Side-chain substitutions in a minibinder against a Cytophagales sensor of ECF-type sigma factor

The site on this target, a sensor of ECF-type sigma factor from Cytophagales, poses a mixed chemical problem: its helices display leucine, isoleucine and phenylalanine among many arginines and lysines. A binder has to cover the nonpolar patches while accommodating the charges beside them.

Target sequence: MKNIKYLLITGLALSLSVVELFAQSAQEKIESARIALITDRLSLTPEEAQKFWPLYNEYTNERQQLKQEYMEARKQYREGEMTEAESKELLNLGLKLKERDAQLERKYAEKLNQVISTRQLLALRKAEDDFKKMLLERLQERREKQERFQNRQERKFRDN

Starting minibinder, 92 residues: SLWVKSAISRIDDEALFLDSLRPNDDAGQEGVEQYSEIISKLQILLSQAEKLLKHPEATKDEKKYLKDLIDYIKQLIKEYMENRVYLAEIVL

The two are predicted to dock like this:
């Protein structure tokens, strides 16, 4: 005896799976592009890559954790109902993030410098900046090419 | 049936409205959150359209239209999710 409840649960799970697949696919494309850019810009040999990537991945994971902590703490100050004291706390939170990010960057620059040269570390910073610019340009291009609003309206069901 | 046609029209209109919204790429984290809200609403519309597609009262023509509408909503979700991922990688 199949229950309508099971059909609804199955339908919902399929919808969540589709969104997760799109997110995972996009994340994989971005990660592949990032790896390719960094490998090329640093001229990483296979041996260097084997030592570089575990350390770099540790760095990016810790940096992402810092971002997440900041974003979570910031949530309680949103909405424009902040007192002067709360505004000062939010400002200080942002300054603390910058300070911790710089400390993290220095820590991993020292670790990475044991595997790659200082010249390669400088190339890494430029590659990271260039990658952000590439992502922004791609995002803007995608939005400029979206014309589907007009075409979809012509497909609207007409027998109302 | 008339109620199925009305439901299709409502889903179609909401999807077009959500498509017309333009999250602000320059807003940083706020832009990422705008994408998330739109995607969540599109997921609800997708679920509603998929239920209608399987409904016994939906005619063959209505099911044909629903398949096209579902593909449209899936494409919107894909585009907005990918844009959200790009923006999230850019922001702090």
């Amino acid at each position: 005896m199949k229950n309508i409840k099971y059909l609804l649960i199955t339908g919902l799970a399929l919808s969540l799976s589709v969104v997760e697949l799109f997110a995972q696919s996009a994340q994989e494309k971005i990660e592949s592009a990032r790896i390719a850019l960094i490998t090329d810009r640093l001229s990483l040999t296979p041996e260097e890559a084997q030592k570089f990537w575990p350390l770099y991945n540790e760095y990016t994971n810790e940096r992402q954790q810092l971002k997440q902590e900041y974003m979570e703490a910031r949530k309680q100050y949103r909405e424009g109902e902040m007192t002067e004291a709360e505004s000062k706390e939010l400002l200080n939170l942002g300054l603390k993030l910058k300070e911790r990010d710089a400390q993290l960057e220095r820590k991993y620059a020292e670790k990475l410098n044991q595997v790659i040269s200082t010249r390669q570390l400088l190339a890494l910073r430029k590659a990271e900046d260039d990658f952000k610019k590439m992502l922004l340009e791609r995002l803007q291009e995608r939005r400029e090419k979206q014309e589907r609003f007009q075409n979809r309206q012509e497909r609207k069901f007409r027998d109302n | 049936s008339l109620w199925v046609k009305s439901a299709i029209s409502r889903i179609d209109d909401e999807a077009l409205f959500l498509d017309s919204l333009r999250p602000n790429d320059d807003a940083g984290q706020e832009g990422v959150e705008q994408y998330s809200e739109i995607i969540s609403k599109l997921q609800i519309l997708l679920s509603q359209a998929e239920k209608l597609l399987k409904h016994p009262e939906a005619t063959k023509d209505e099911k044909k239209y629903l398949k096209d509408l579902i593909d449209y909503i899936k494409q919107l979700i894909k585009e907005y999710m990918e844009n959200r991922v790009y923006l999230a990688e850019i922001v702090l």

All structures and binding outcomes here are computed predictions, not laboratory measurements. Each variant is made from, and compared with, the best design so far, called the reference.

With K74I/I90K, predicted affinity falls sharply. In the starting binder's third helix, Lys74 only grazes target Phe22, while Ile90 rests against target Leu135 and Leu136. The variant cannot be placed reliably on the target. A charge facing two leucines is a plausible cause, though this pairing does not separate the substitutions. Neither is kept.

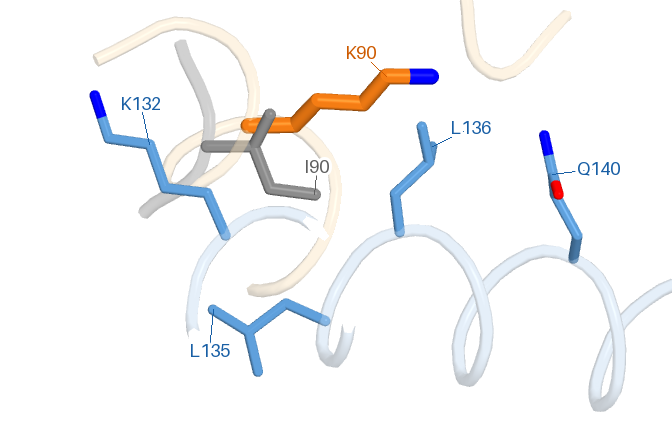
I90K, overlaid on the reference pose near target Lys132, Leu135, Leu136 and Gln140, with the old side chain gray, the new one orange and target residues blue. These views use one predicted model apiece and draw its polar contacts as dashes; only those that persist from model to model count as bonds in the text.

N83G leaves predicted affinity about the same and is not adopted. Asn83, in the binder's third helix, touches target Leu139 and hydrogen-bonds to target Arg142. Glycine keeps only a marginal contact with the leucine, suggesting that the hydrogen bond is dispensable.

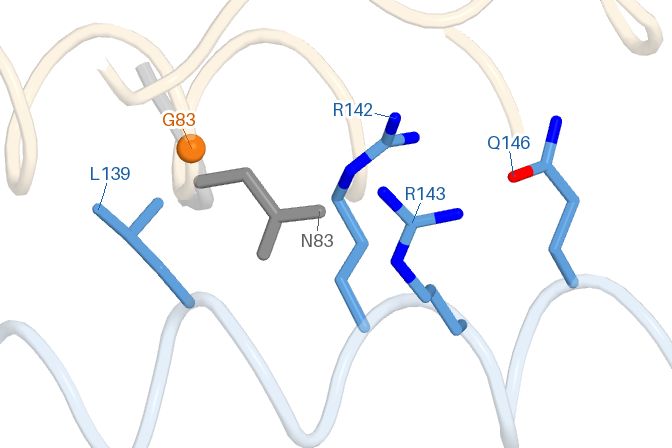
N83G beside target Leu139, Arg142, Arg143 and Gln146.

I90K alone is computed to be strongly unfavorable. Lysine replaces the isoleucine that covers target Leu135 and Leu136, and again no reliable binding mode emerges. This substitution is thus sufficient for a large loss, probably because burying a charge against leucines strips away its water without compensation. Isoleucine stays.

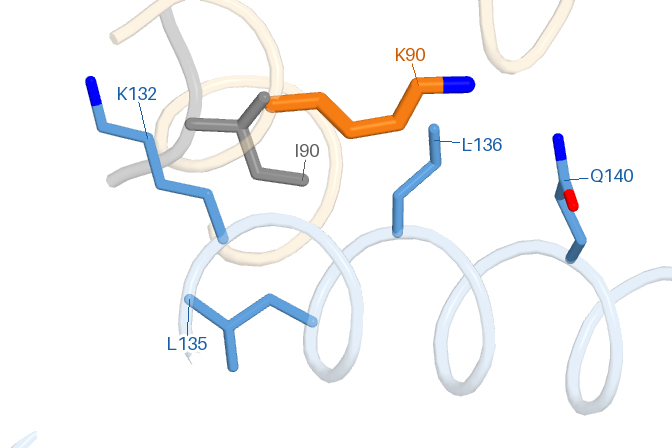
I90K, overlaid on the reference pose near target Leu135 and Leu136.

With D12R, predicted affinity rises greatly. Asp12, in the binder's first helix, forms a salt bridge with target Arg152 and touches target Lys156. Arginine instead lies against target Phe157, and the binder shifts: its Tyr35 gains a hydrogen bond to target Arg143, while its Asp13 loses a salt bridge to target Lys156. Arginine's flat guanidinium group suits aromatic rings, but the gain may reflect the whole rearrangement. This variant becomes the reference.

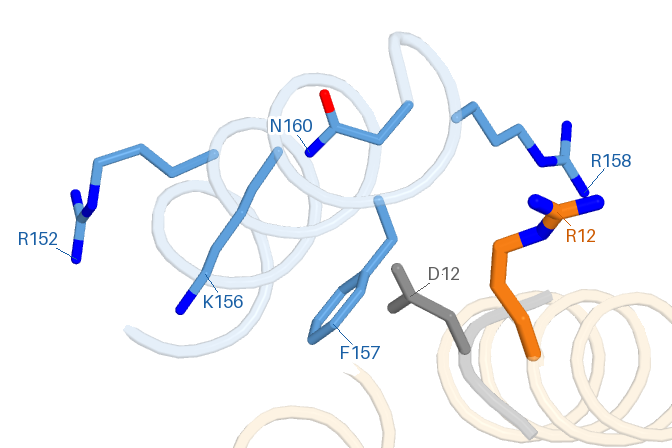
D12R among target Arg152, Lys156, Phe157 and Arg158.

Y72F makes little difference to the modelled interaction and is set aside. Tyr72, in the binder's third helix, contacts target Phe149, Gln153 and Phe157, and phenylalanine retains the latter two. The ring appears to matter more than its hydroxyl.

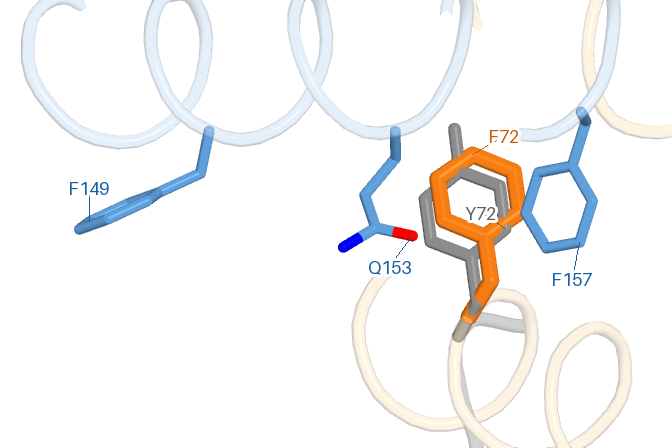
Y72F with target Phe149, Gln153 and Phe157.

D19G/L92N increases predicted affinity. In the first helix, glycine gives up most of the aspartate's contact with target Gln150. At the binder's C-terminus, Asn92 keeps the backbone hydrogen bond that leucine makes to target Arg63 and adds one to target Lys132. Binder Tyr72 also gains a hydrogen bond to target Gln150. A polar terminal residue may suit these basic surroundings, but neither substitution can be credited alone. Both pass into the new reference.

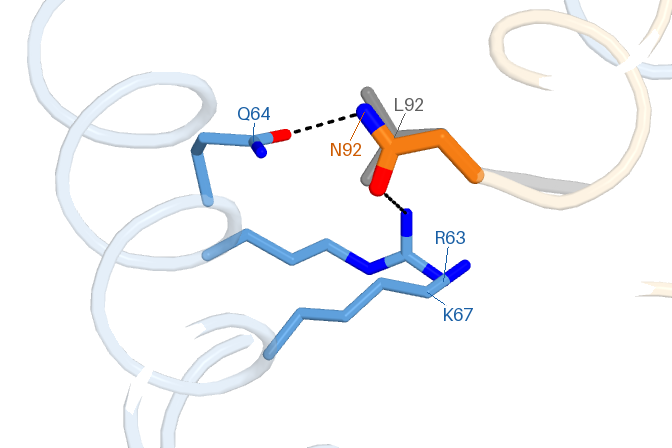
L92N near target Arg63, Gln64 and Lys67.

Y86D is computed to be roughly neutral. Tyr86, in the binder's third helix, spans target Ile30, Leu135, Arg138, Leu139 and Arg142. Aspartate exchanges this packing for salt bridges to both arginines, which plausibly offset the lost nonpolar contact. The reference keeps tyrosine.

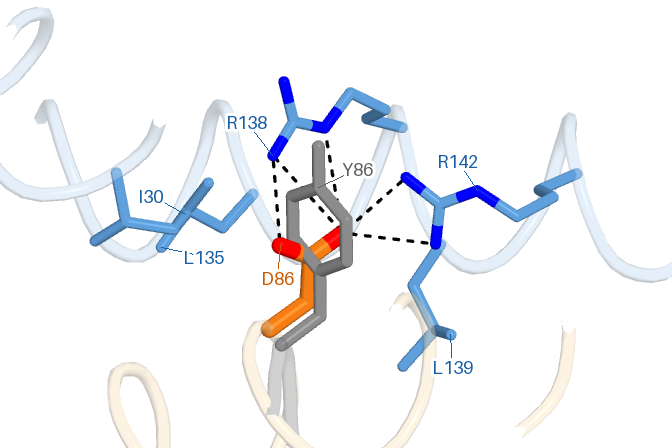
Y86D with target Ile30, Leu135, Arg138, Leu139 and Arg142.

With Y72F/Y86I, predicted affinity holds about level. Binder Phe72 preserves the ring contacts without the hydrogen bond to target Gln150, and binder Ile86 reaches only target Leu135 and Leu139. Covering those leucines with a smaller side chain seems adequate, but neither substitution is carried forward.

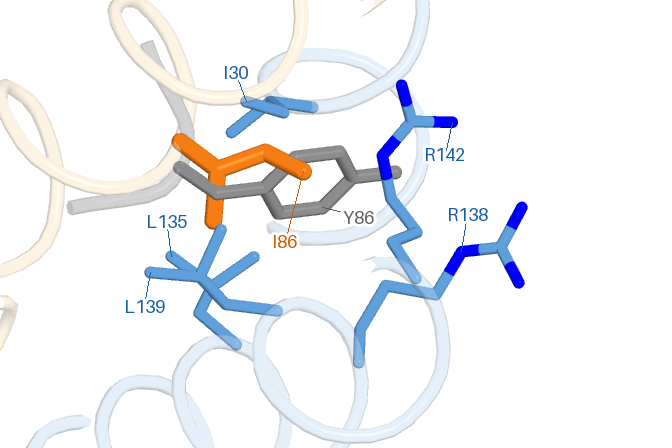
Y86I with target Ile30, Leu135, Arg138, Leu139 and Arg142.

R22N leaves the modelled interaction essentially unchanged. Binder Arg22 sits in a loop, close to the like charge of target Arg143 and salt-bridged to target Glu147. Asparagine hydrogen-bonds to that arginine but loses the bridge, so the effects may cancel. The reference stands.

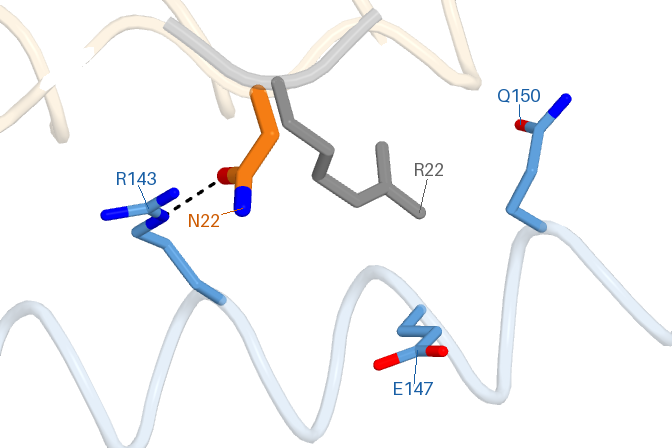
R22N near target Arg143, Glu147 and Gln150.

With N83W/Y86E, the modelled interaction gets weaker. Tryptophan loses the asparagine's hydrogen bonds to target Arg142 and Gln146, lying instead across these residues and target Leu139 and Arg143. Glutamate trades the tyrosine's packing for salt bridges to target Arg138 and Arg142. Since aspartate makes that trade without evident cost, tryptophan is the likelier cause, although it is not isolated. Both are dropped.

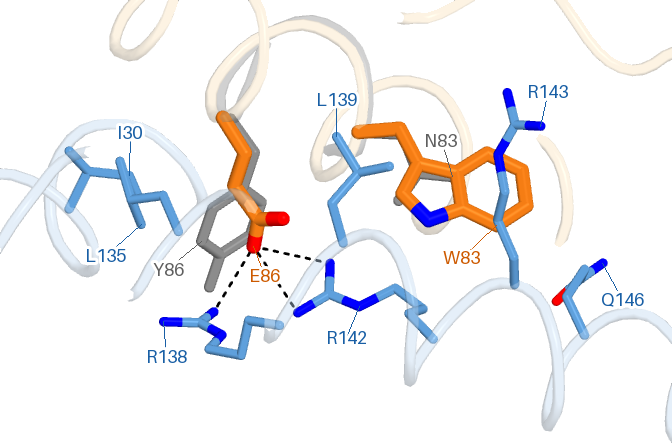
N83W/Y86E among target Arg138, Leu139, Arg142, Arg143 and Gln146.

Q43E has no appreciable effect on predicted affinity and is not retained. At this second-helix position, glutamine and glutamate both touch target Val19, presumably through their similar shape. Binder Asn92 loses its backbone hydrogen bond to target Arg63 without apparent penalty.

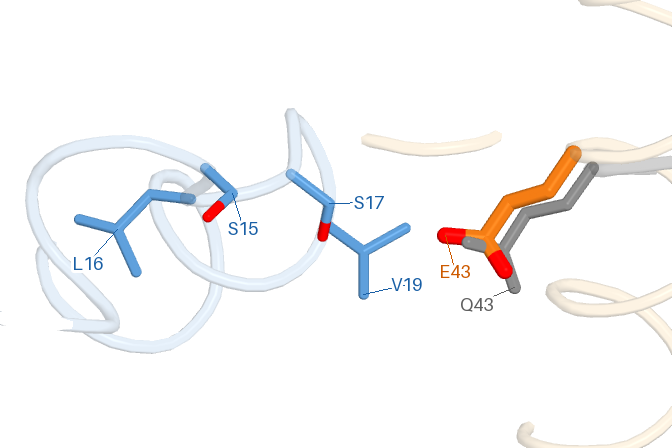
Q43E near target Ser15, Leu16, Ser17 and Val19.

For Q29L/N83W, predicted affinity decreases. In the binder's second helix, Leu29 extends the glutamine's contact with target Met71 to target Lys67 and Tyr70. Tryptophan again replaces hydrogen bonds with bulk, while binder Tyr86 and Leu87 lose contact with target Leu135 and Leu139, respectively. Both tryptophan variants fare worse, which hints at crowding, though each carries a second substitution. The reference is unchanged.

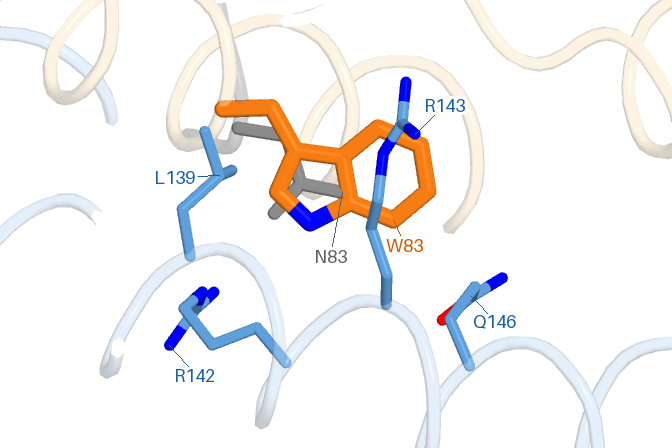
N83W beside target Leu139, Arg142, Arg143 and Gln146.

K74V/Y80L yields about the same predicted affinity and is not kept. Both third-helix positions are peripheral. Binder Lys74 skims target Phe22 and valine skims target Ile9, while binder Tyr80 brushes target Gln146 and leucine finds no lasting partner.

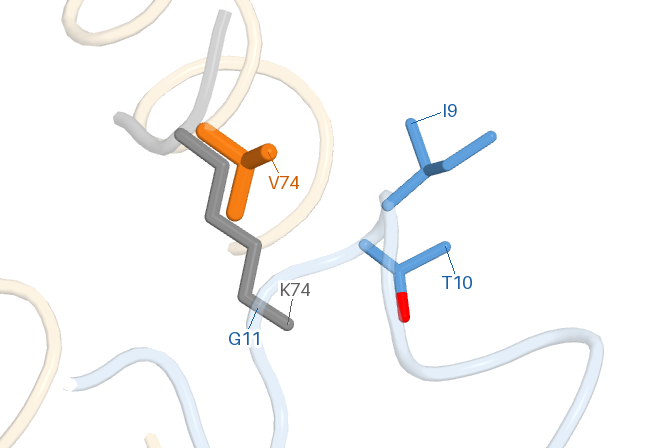
K74V near target Ile9, Thr10 and Gly11.

With K78L, the modelled interaction is about as strong as before. Lys78, in the binder's third helix, already lies against target Phe22, and leucine adds target Ile9 and Leu14. Binder Met81, however, loses its contact with that phenylalanine, so packing may simply be redistributed. Lysine remains.

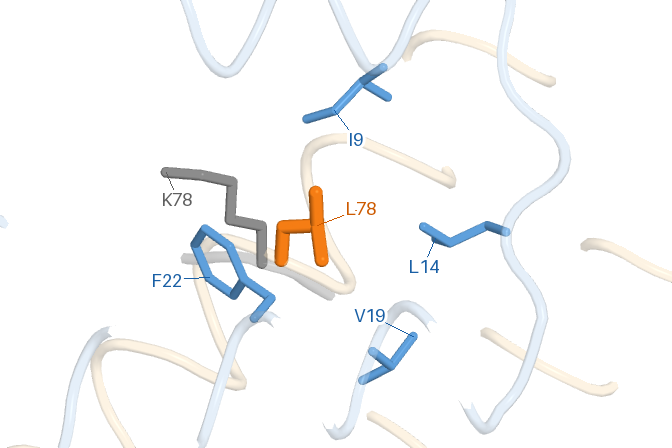
K78L with target Ile9, Leu14, Val19 and Phe22.

For G19Q/L87N, predicted affinity falls steeply, and neither substitution is kept. In the reference, binder Gly19 scarcely reaches target Gln150, while Leu87 in the binder's third helix meets target Leu139. The variant has no dependable modelled placement, so its contacts cannot explain the loss. Because position 19 accommodates both aspartate and glycine, a polar amide replacing leucine is the more plausible, though unproven, cause.

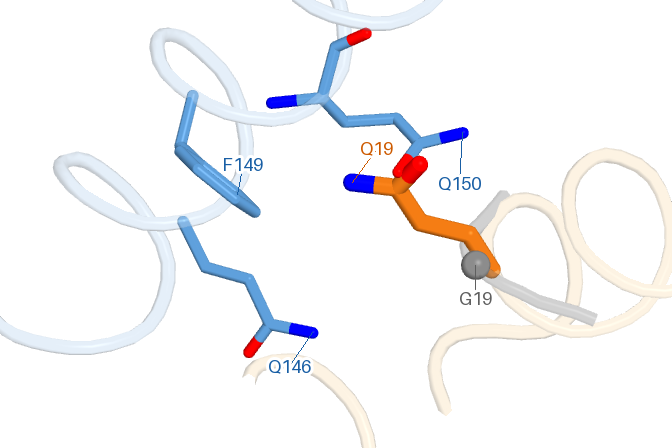
G19Q, overlaid on the reference pose near target Gln146, Phe149 and Gln150.

The best design overall is D12R/D19G/L92N, with a confidently modelled interface and predicted affinity far above that of the start.

Final sequence: SLWVKSAISRIRDEALFLGSLRPNDDAGQEGVEQYSEIISKLQILLSQAEKLLKHPEATKDEKKYLKDLIDYIKQLIKEYMENRVYLAEIVN

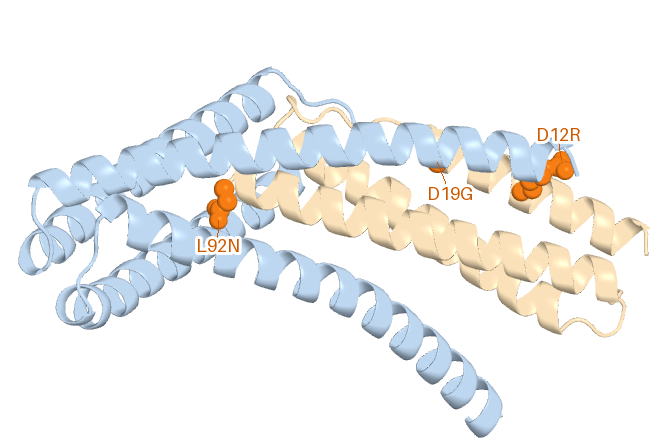
The final complex, with the target pale blue, the binder pale orange and the D12R/D19G/L92N positions as orange spheres.

The predictions favor a binder whose third helix presents nonpolar side chains to target Leu135, Leu136 and Leu139, most clearly through Ile90 and probably through Leu87. They also favor arginine at binder position 12 against target Phe157, which an aromatic ring at 72 contacts as well, and glycine at 19 together with asparagine at 92. Position 86, between target leucines and arginines, accepts tyrosine, isoleucine or aspartate, while 83 seems best kept small. The substitutions tried at 22, 43, 78 and 80, and valine at 74, offer no predicted gain. The changes to avoid are lysine at 90 and, less certainly, a polar residue at 87 or a bulky one at 83.